# Redesigning a minibinder against a phage baseplate protein

The target, a phage baseplate protein or one domain of it: MIGVDRNSGATVDDWLQFVQRATRALTTPLGTRQKRPLYGSRIPELLGQNLGDDLLLLAQSHAAQAFYNPANGIGDFAPQVIVASRQDAGLLLRFAGTWKNRQQTFEVVT

The starting design, an 80-residue minibinder: MFILELLPRPEPPRLEIDEDGNIVKTGGNIRLRYRGIQDAEELRRIIDRFEEYARSGRRSRILELVIEALRARYEFLRRR

In silico complex, binder last:
């Protein structure tokens, strides 16, 4: 149960929709959408490799690039801090930044 | 562990797409904070790998800024 009124629920729903949009863009390999070849990120290229600190930094770089890629439609969030870590056989990415003038954080698991 | 920090500016960075489809950043700064890498030689090896990765056709403006930040840190460590 959300525990918020309908007006706040609509705002929370918009944020959750953003998180879904961002997750989709970060986890979609570039060049896999025929009508949108620039959609996605290079993060999937790193999966299946040994994720040391250098590859985690590369993942952070790709994640930052994805927010500035207009094809992804996630420029309503301005990232300020990106942290990458291993989770199981993939990546956990944690983002902090501003969304519609509000400080927000979220995570993407790949 | 690295923390990529995009430093605030009066005008936010902008990304543009050139005629070849490459993404080009035209402003803003980044900062790297890290643990565990205090050795200039280790940092040099990371820089070399990232430069090779960029030359393999996976260049981006953000990656270039990350490499610039790593190089600045390397020079700082060297001078000590």
């Amino acid at each position: 149960m959300i525990g918020v009124d309908r007006n706040s629920g609509a705002t929370v729903d918009d944020w959750l929709q953003f998180v879904q949009r961002a997750t989709r863009a970060l986890t979609t390999p570039l060049g896999t959408r025929q009508k949108r070849p620039l959609y996605g990120s290079r993060i999937p290229e790193l999966l299946g490799q040994n994720l040391g600190d250098d590859l985690l930094l590369l993942a952070q770089s790709h994640a930052a690039q994805a927010f500035y890629n207009p094809a992804n439609g996630i420029g309503d969030f301005a990232p300020q801090v990106i942290v990458a870590s291993r989770q199981d056989a993939g990546l956990l990415l944690r983002f902090a930044g501003t969304w519609k003038n509000r400080q927000q954080t979220f995570e993407v698991v790949t | 562990m690295f923390i990529l920090e995009l430093l605030p500016r009066p005008e936010p960075p902008r990304l543009e797409i050139d005629e070849d489809g490459n993404i080009v950043k035209t402003g803003g700064n980044i900062r790297l904070r890290y643990r565990g890498i205090q050795d200039a030689e280790e940092l040099r090896r990371i820089i070399d790998r990232f430069e090779e990765y960029a030359r393999s056709g996976r260049r981006s403006r953000i990656l270039e800024l990350v490499i610039e930040a790593l190089r600045a840190r390397y020079e700082f460590l060297r001078r000590r």

The site combined a strand with a helical surface. The binder's first strand paired with the target's Pro79–Val83 strand through backbone hydrogen bonds. Its helices covered target residues from Asp53 to Tyr68, including the hydrophobic Leu57 and Leu58, while a loop reached the target's Arg42 and Glu45.

All structures and binding effects here came from computation, and none was measured. Every replacement was in the binder, and each variant was built on the working design, the best one so far.

## Leu6Phe, Glu19Pro and Phe50Tyr

After Leu6Phe, Glu19Pro and Phe50Tyr, the binder showed a predicted loss in affinity relative to the starting design. Phe6 reached beyond the target's Pro79 and Gln80 to Ala64, Tyr68 and Ile82, and Tyr50 added hydrogen bonds to the target's helical backbone. Pro19 lay outside the interface. The added contacts did not explain the loss, and the starting design stayed.

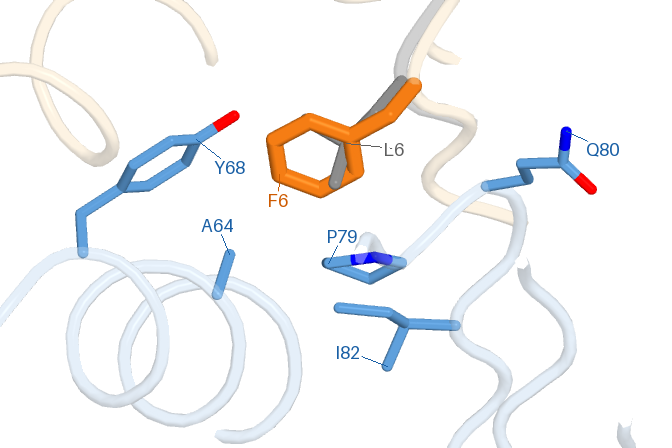
Leu6Phe beside target Ala64, Tyr68, Pro79, Gln80 and Ile82, with the old side chain gray, the new one orange and the target's residues blue. The close-ups each come from a single predicted structure, whose polar contacts are dashed; only those that persist from model to model count as bonds in the text.

## Leu6Ile, Ile37Leu and Phe50Leu

Against the working design, Leu6Ile, Ile37Leu and Phe50Leu likely won on binding. Ile6 kept its backbone bond to the target's Gln80, and Leu50 covered the target's Asp54, Leu57 and Leu58 as phenylalanine had. Leu37 made no lasting contact, but the binder's Asn29 gained a hydrogen bond to the target's Tyr68. Isoleucine's preference for strands may have helped. This became the working design.

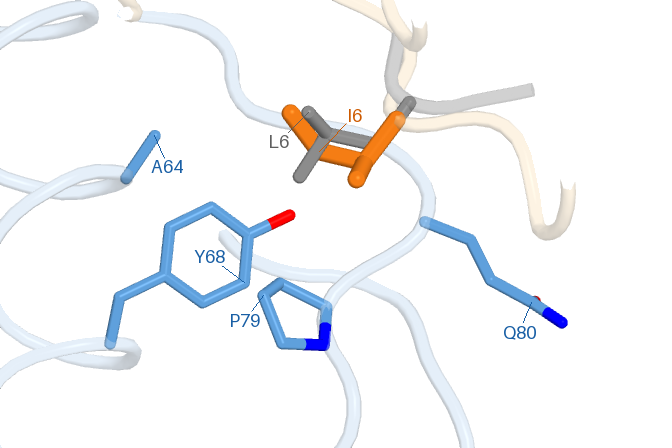
Leu6Ile with target Ala64, Tyr68, Pro79 and Gln80.

## Ile6Leu, Leu7Pro and Ala40Pro

The interaction between the target and the Ile6Leu, Leu7Pro, Ala40Pro variant was predicted to suffer badly. Leu6 still paired with the target's Gln80, Pro7 only grazed its Tyr68 and Pro79, and Pro40 stayed clear. The bond from the binder's Asn29 to the target's Tyr68 disappeared. Proline restricts the backbone, so either new one could have strained the fold.

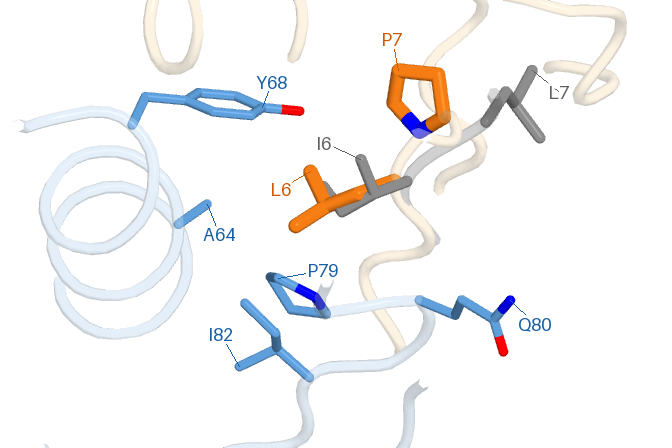
Ile6Leu and Leu7Pro with target Ala64, Tyr68, Pro79, Gln80 and Ile82.

## Phe2Leu, Arg49Leu and Arg58Thr

With Phe2Leu, Arg49Leu and Arg58Thr, predicted affinity fell far below the working design's. The binder could no longer be placed reliably. Phe2 had rested on the target's Leu57, while Arg49 and Arg58 had formed salt bridges with its Asp54 and Glu45. Removing the ring and both charges together may have left too little to anchor it.

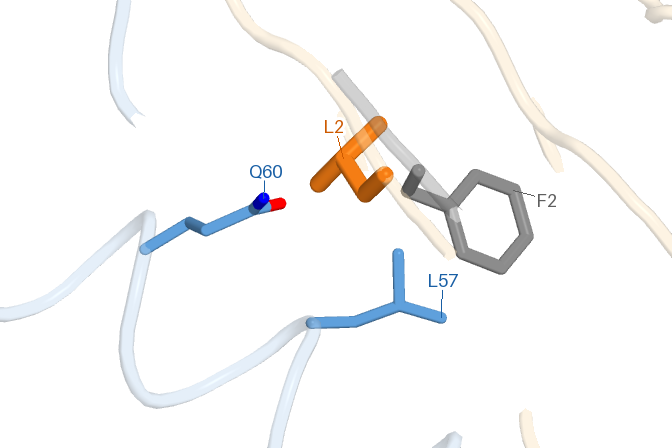
Phe2Leu with target Leu57 and Gln60.

## Glu42Lys, Ile46Val and Ile62Leu

Against the working design, Glu42Lys, Ile46Val and Ile62Leu likely lost heavily on binding. The variant's position on the target was uncertain. Lysine should have suited the target's Asp53 better than glutamate, which pointed suspicion toward the other replacements. Ile46 had touched the target's Asp54, and Ile62 had nestled among its Ser61, Ala64, Gln65 and Tyr68.

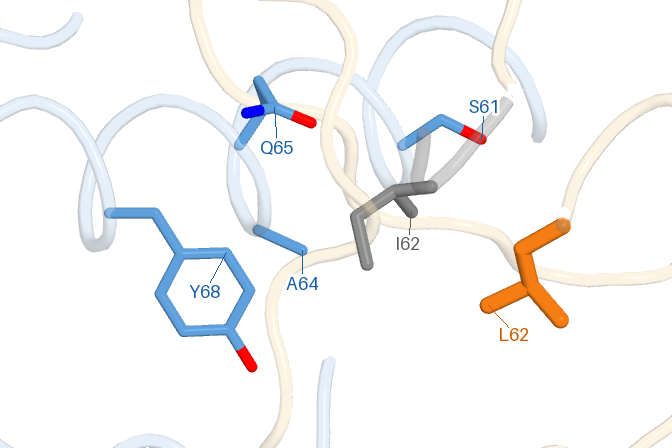
Ile62Leu, overlaid on the earlier design's pose, with target Ser61, Ala64, Gln65 and Tyr68.

## Phe2Tyr, Asn29Pro and Tyr53His

The interaction between the target and the Phe2Tyr, Asn29Pro, Tyr53His variant was predicted to be essentially unaffected. Tyr2 kept a ring on the target's Leu57, and Pro29 gave up the bond to its Tyr68. His53 exchanged hydrogen bonds with the target's Glu45 and His62 for one with Asp54, while still touching Leu58. The ring swaps seemed tolerable, but the working design stayed.

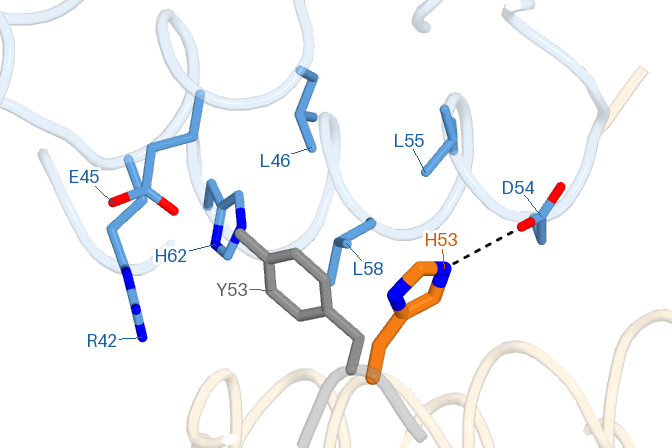
Tyr53His with target Arg42, Glu45, Leu46, Asp54, Leu55, Leu58 and His62.

## Leu4Arg, Ile62Tyr and Leu70Met

After Leu4Arg, Ile62Tyr and Leu70Met, the binder showed a large predicted loss in affinity. No dependable arrangement of the complex emerged. Leu4 had paired with the target's Ile82 and touched its Gln60, and Leu70 had met its Leu57. A charge in the paired strand or a bulky ring in place of Ile62 could each have been disruptive.

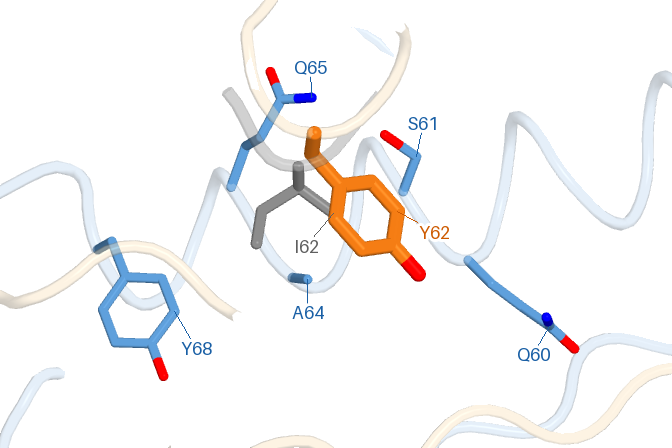
Ile62Tyr with target Gln60, Ser61, Ala64, Gln65 and Tyr68.

## Glu42Arg, Leu65Glu and Arg73Met

Against the working design, Glu42Arg, Leu65Glu and Arg73Met likely won on binding. The binder's Glu42 had placed a negative charge near the target's Asp53, and arginine turned that repulsion into a salt bridge. This was the most plausible source of the gain, although Glu65 and Met73, both off the interface, might have helped indirectly. All three were carried forward.

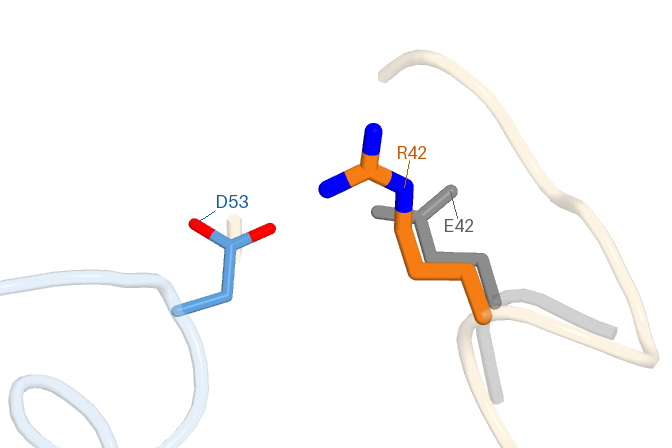
Glu42Arg with target Asp53.

## Met1Asn, Phe2Leu and Ile62Met

The interaction between the target and the Met1Asn, Phe2Leu, Ile62Met variant was predicted to suffer severely. Asn1 touched the target's Val83, and Leu2 kept the contact with its Leu57 while adding a backbone bond to Ala84. Met62 retained its neighbours, but both it and the binder's Ser60 lost hydrogen bonds to the target's Gln65. A more flexible residue at 62 may have loosened this corner.

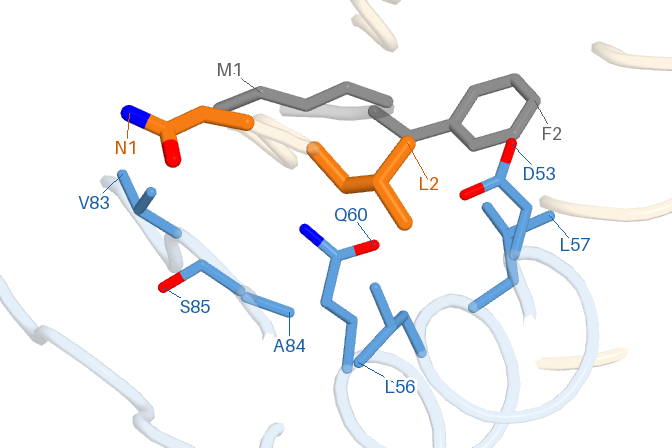
Phe2Leu and Met1Asn with target Asp53, Leu56, Leu57, Gln60, Val83, Ala84 and Ser85.

## Leu4Ser, Arg49Asn and Arg61His

With Leu4Ser, Arg49Asn and Arg61His, the binder was expected to lose much of its affinity. It shifted on the target, Ser4 lost the pairing with the target's Ile82, and the binder's Phe2 and Ile3 came away too. Asn49 offered the target's Asp54 a hydrogen bond instead of a salt bridge, and His61 lost a marginal contact. Serine was possibly too small and polar to secure the strand.

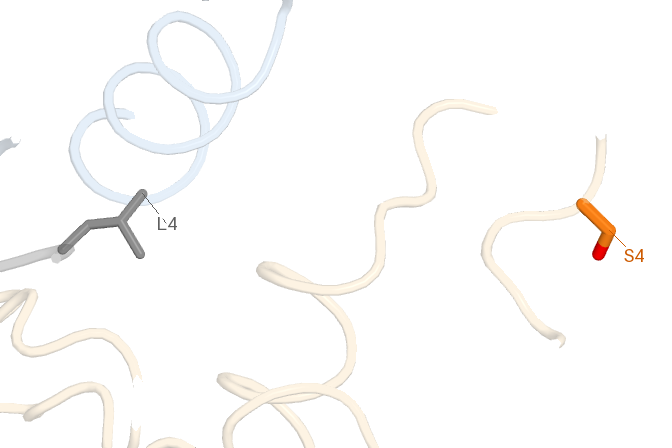
Leu4Ser, with the old binder overlaid on the new pose and no target residue near enough to draw.

## Ile6Leu, Ala40Pro and Arg58Tyr

Against the working design, Ile6Leu, Ala40Pro and Arg58Tyr likely won on binding. The binder's Arg58 had bridged to the target's Glu45 but sat near the like-charged target Arg42. Tyrosine removed that repulsion, hydrogen-bonded to Glu45 and extended onto the target's Leu58 and His62, which plausibly explained the gain. Leu6 matched isoleucine's contacts, and Pro40 made none. This became the working design.

Ile6Leu and Ala40Pro had also accompanied Leu7Pro, so Pro7 now looked the likeliest cause of that earlier predicted loss.

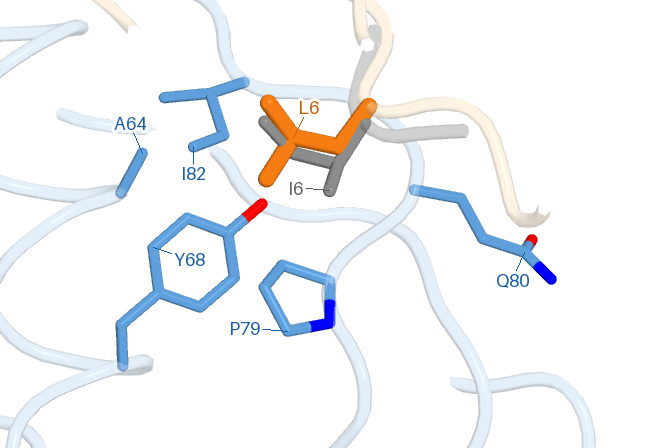
Ile6Leu with target Ala64, Tyr68, Pro79, Gln80 and Ile82.

## Leu6Val, Tyr53His and Tyr58Arg

The interaction between the target and the Leu6Val, Tyr53His, Tyr58Arg variant was predicted to change little. Val6 preserved the pairing with the target's Gln80. Arg58 gave up tyrosine's contacts with the target's Glu45 and His62, but His53 moved in against both and hydrogen-bonded to the target's Arg42 and His62. One ring apparently compensated for the other, and the working design stayed.

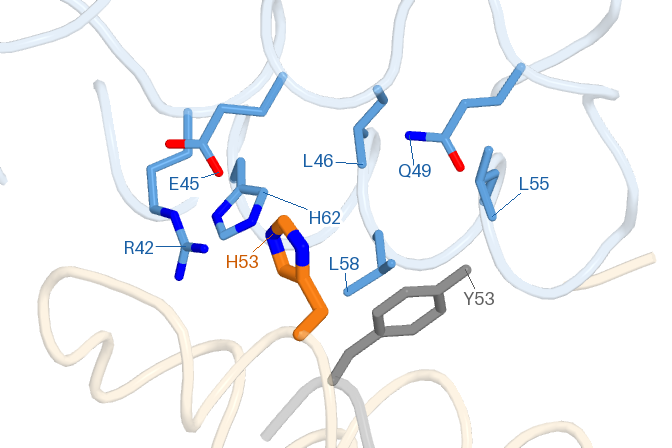
Tyr53His with target Arg42, Glu45, Leu46, Gln49, Leu55, Leu58 and His62.

## Leu6Ala, Ser60Ala and Leu70Met

After Leu6Ala, Ser60Ala and Leu70Met, predicted affinity dropped steeply relative to the working design. Ala6 still touched the target's Pro79 but lost Ala64 and the backbone bond to Gln80. Ala60 lacked the hydroxyl that had bonded to the target's Gln65, while Met70 stayed on its Leu57. The two shortened side chains were the likelier causes.

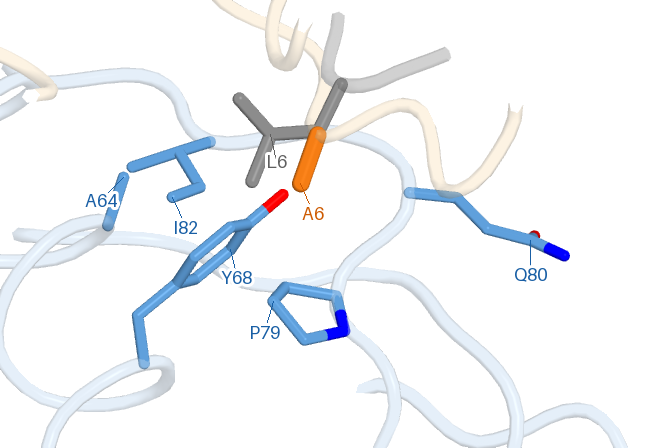
Leu6Ala with target Ala64, Tyr68, Pro79, Gln80 and Ile82.

## Met1Ser, Leu4Gln and Leu32Gln

Against the working design, Met1Ser, Leu4Gln and Leu32Gln likely lost by a wide margin on binding. The binder moved, and none of the new residues held the target. Gone were the contacts of Met1 with the target's Val83 and of Leu4 with its Gln60 and Ile82. Making these strand residues polar probably weakened the interface, the binder's own fold, or both.

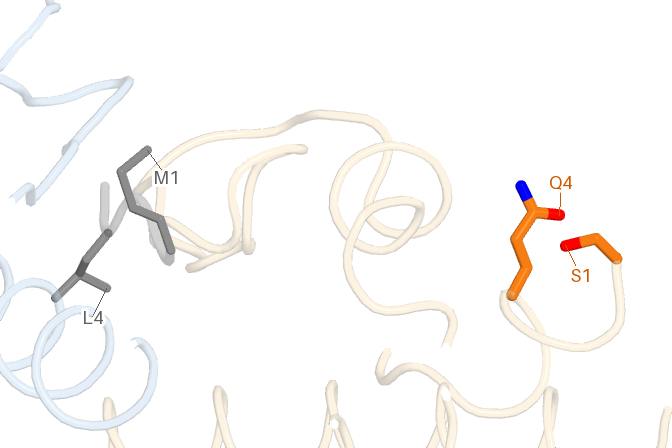
Leu4Gln and Met1Ser, with the old binder overlaid on the new pose and no target residue close enough to show.

## Arg42Lys, Arg49Phe and Leu50Phe

The interaction between the target and the Arg42Lys, Arg49Phe, Leu50Phe variant was predicted to hold roughly steady. Lys42 kept the salt bridge to the target's Asp53. Phe49 gave up the bridge to the target's Asp54 but spread over its Leu55 and Leu58, and Phe50 also reached that Leu58. Hydrophobic contact seemed to offset the lost charge pair. The working design stayed.

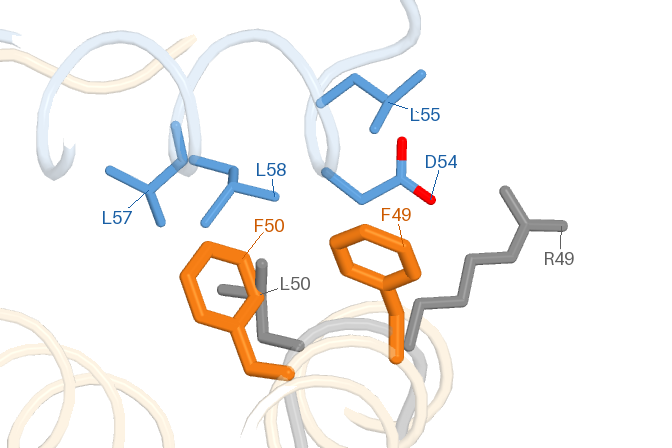
Leu50Phe and Arg49Phe with target Asp54, Leu55, Leu57 and Leu58.

## Phe2Leu, Leu6Asn and Ile46Ser

With Phe2Leu, Leu6Asn and Ile46Ser, the binder showed a large computed loss in affinity. Leu2 and Asn6 left the target, and Ser46 merely brushed its Asp54. In the shifted complex, the binder's Arg31 took over the backbone pairing with the target's Gln80. The weakened first strand had apparently been displaced by another stretch of the binder.

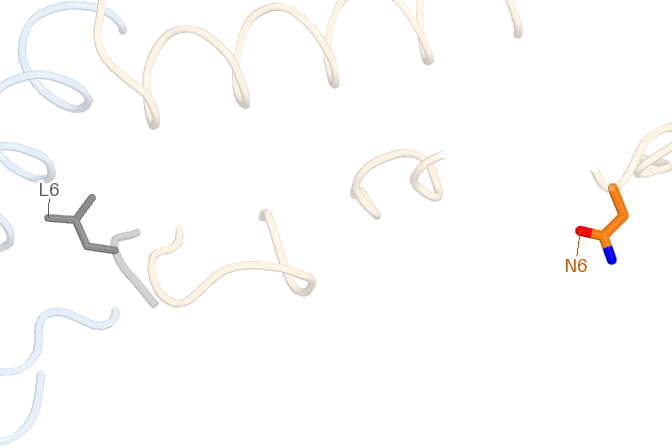
Leu6Asn, with the old binder overlaid on the new pose and no target residue within drawing range.

## Phe2His, Leu4Met and Leu6Phe

Against the working design, Phe2His, Leu4Met and Leu6Phe likely lost badly on binding. All three positions stopped making steady contact, erasing the backbone bonds to the target's Gln60, Ile82 and Gln80. Methionine and phenylalanine are both hydrophobic, so the strand seemed to need the right shapes as well, although the more polar His2 may have shared the blame.

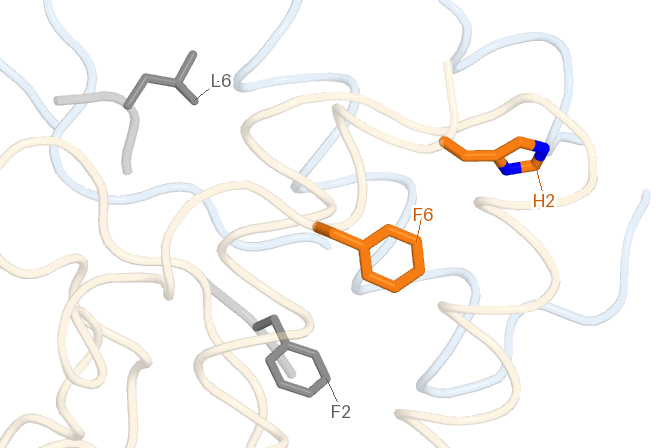
Leu6Phe and Phe2His, with the old binder overlaid on the new pose and no target residue near enough to draw.

## Phe2Ala, Arg42Ile and Tyr53Phe

The interaction between the target and the Phe2Ala, Arg42Ile, Tyr53Phe variant was predicted to suffer. Ala2 still touched the target's Leu57 and bonded to its Gln60, and Phe53 stayed on its Leu55 and Leu58. Ile42 lost the salt bridge to the target's Asp53, the clearest candidate cause. The decline was milder than in any Phe2Leu variant, so bulk at position 2 could not be the whole story.

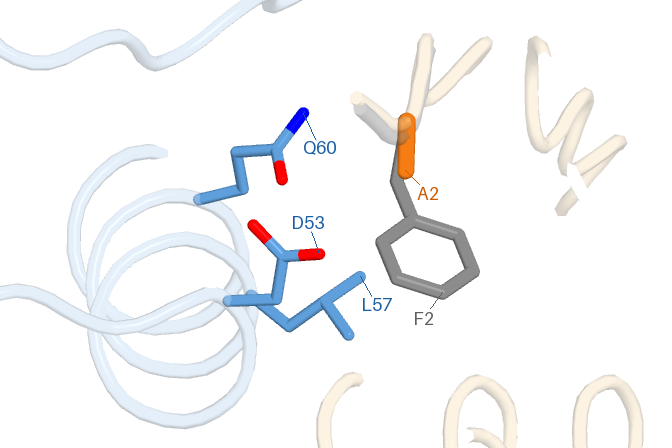
Phe2Ala with target Asp53, Leu57 and Gln60.

## Leu6His, Tyr53Leu and Ile62Phe

After Leu6His, Tyr53Leu and Ile62Phe, the binder showed a large predicted loss in affinity. His6 kept its backbone bond but left the target's Pro79, and Leu53 no longer reached its Leu55. Phe62 added contact with the target's Gln65, while the binder's Ser60 lost its hold on that residue. The larger ring may have crowded out the serine.

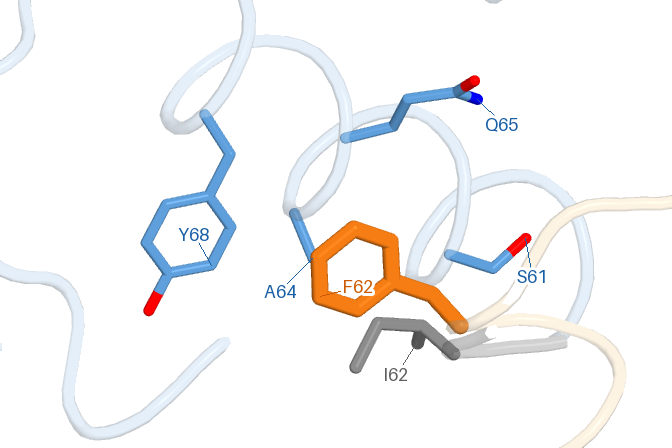
Ile62Phe with target Ser61, Ala64, Gln65 and Tyr68.

## The final design

The best design overall came from the Ile6Leu, Ala40Pro, Arg58Tyr variant: MFILELLPRPEPPRLEIDEDGNIVKTGGNIRLRYRGLQDPERLRRIIDRLEEYARSGYRSRILEEVIEALRAMYEFLRRR

It was predicted to bind far better than the starting design, with a confidently modelled interface. It carried Ile37Leu, Ala40Pro, Glu42Arg, Phe50Leu, Arg58Tyr, Leu65Glu and Arg73Met, and position 6 had returned to leucine.

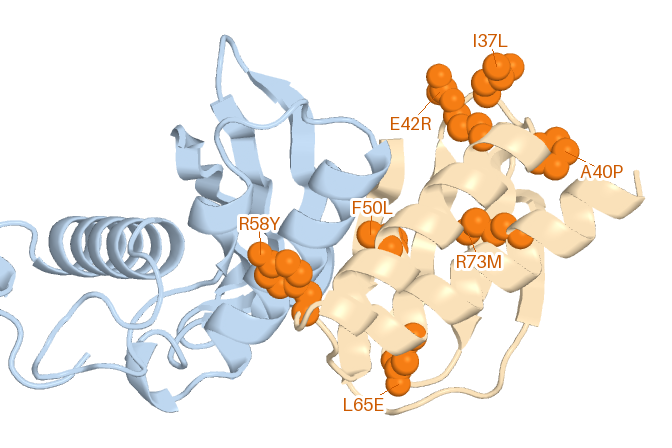
The final complex, with the target pale blue, the binder pale orange and the side chains that differ from the start as orange spheres.

## What this target wants from a binder

Because replacements came in groups, these preferences are inferences. The predictions favor an intact first strand paired with the target's Gln80 and Ile82. That means leucine at binder position 4, a branched aliphatic residue (leucine, isoleucine or valine) at 6, and phenylalanine or tyrosine at 2, against the target's Leu57.

Along the binder's first helix, they favor arginine or lysine at 42, opposite the target's Asp53, and isoleucine at 46. Position 49 can offer arginine to the target's Asp54 or phenylalanine to the neighbouring leucines, with leucine or phenylalanine at 50 and tyrosine or histidine at 53. Further along the binder, they favor a neutral tyrosine at 58 between the target's Arg42 and Glu45, Ser60 bonded to its Gln65, and Ile62 against its Ala64 and Tyr68.

The predictions argue against polar residues at binder positions 4 and 6, alanine or phenylalanine at 6, leucine at 2, proline at 7 and a negative charge facing the target's Asp53. Ile62 is best left alone, since every variant that replaced it, even with leucine, was predicted to bind far worse.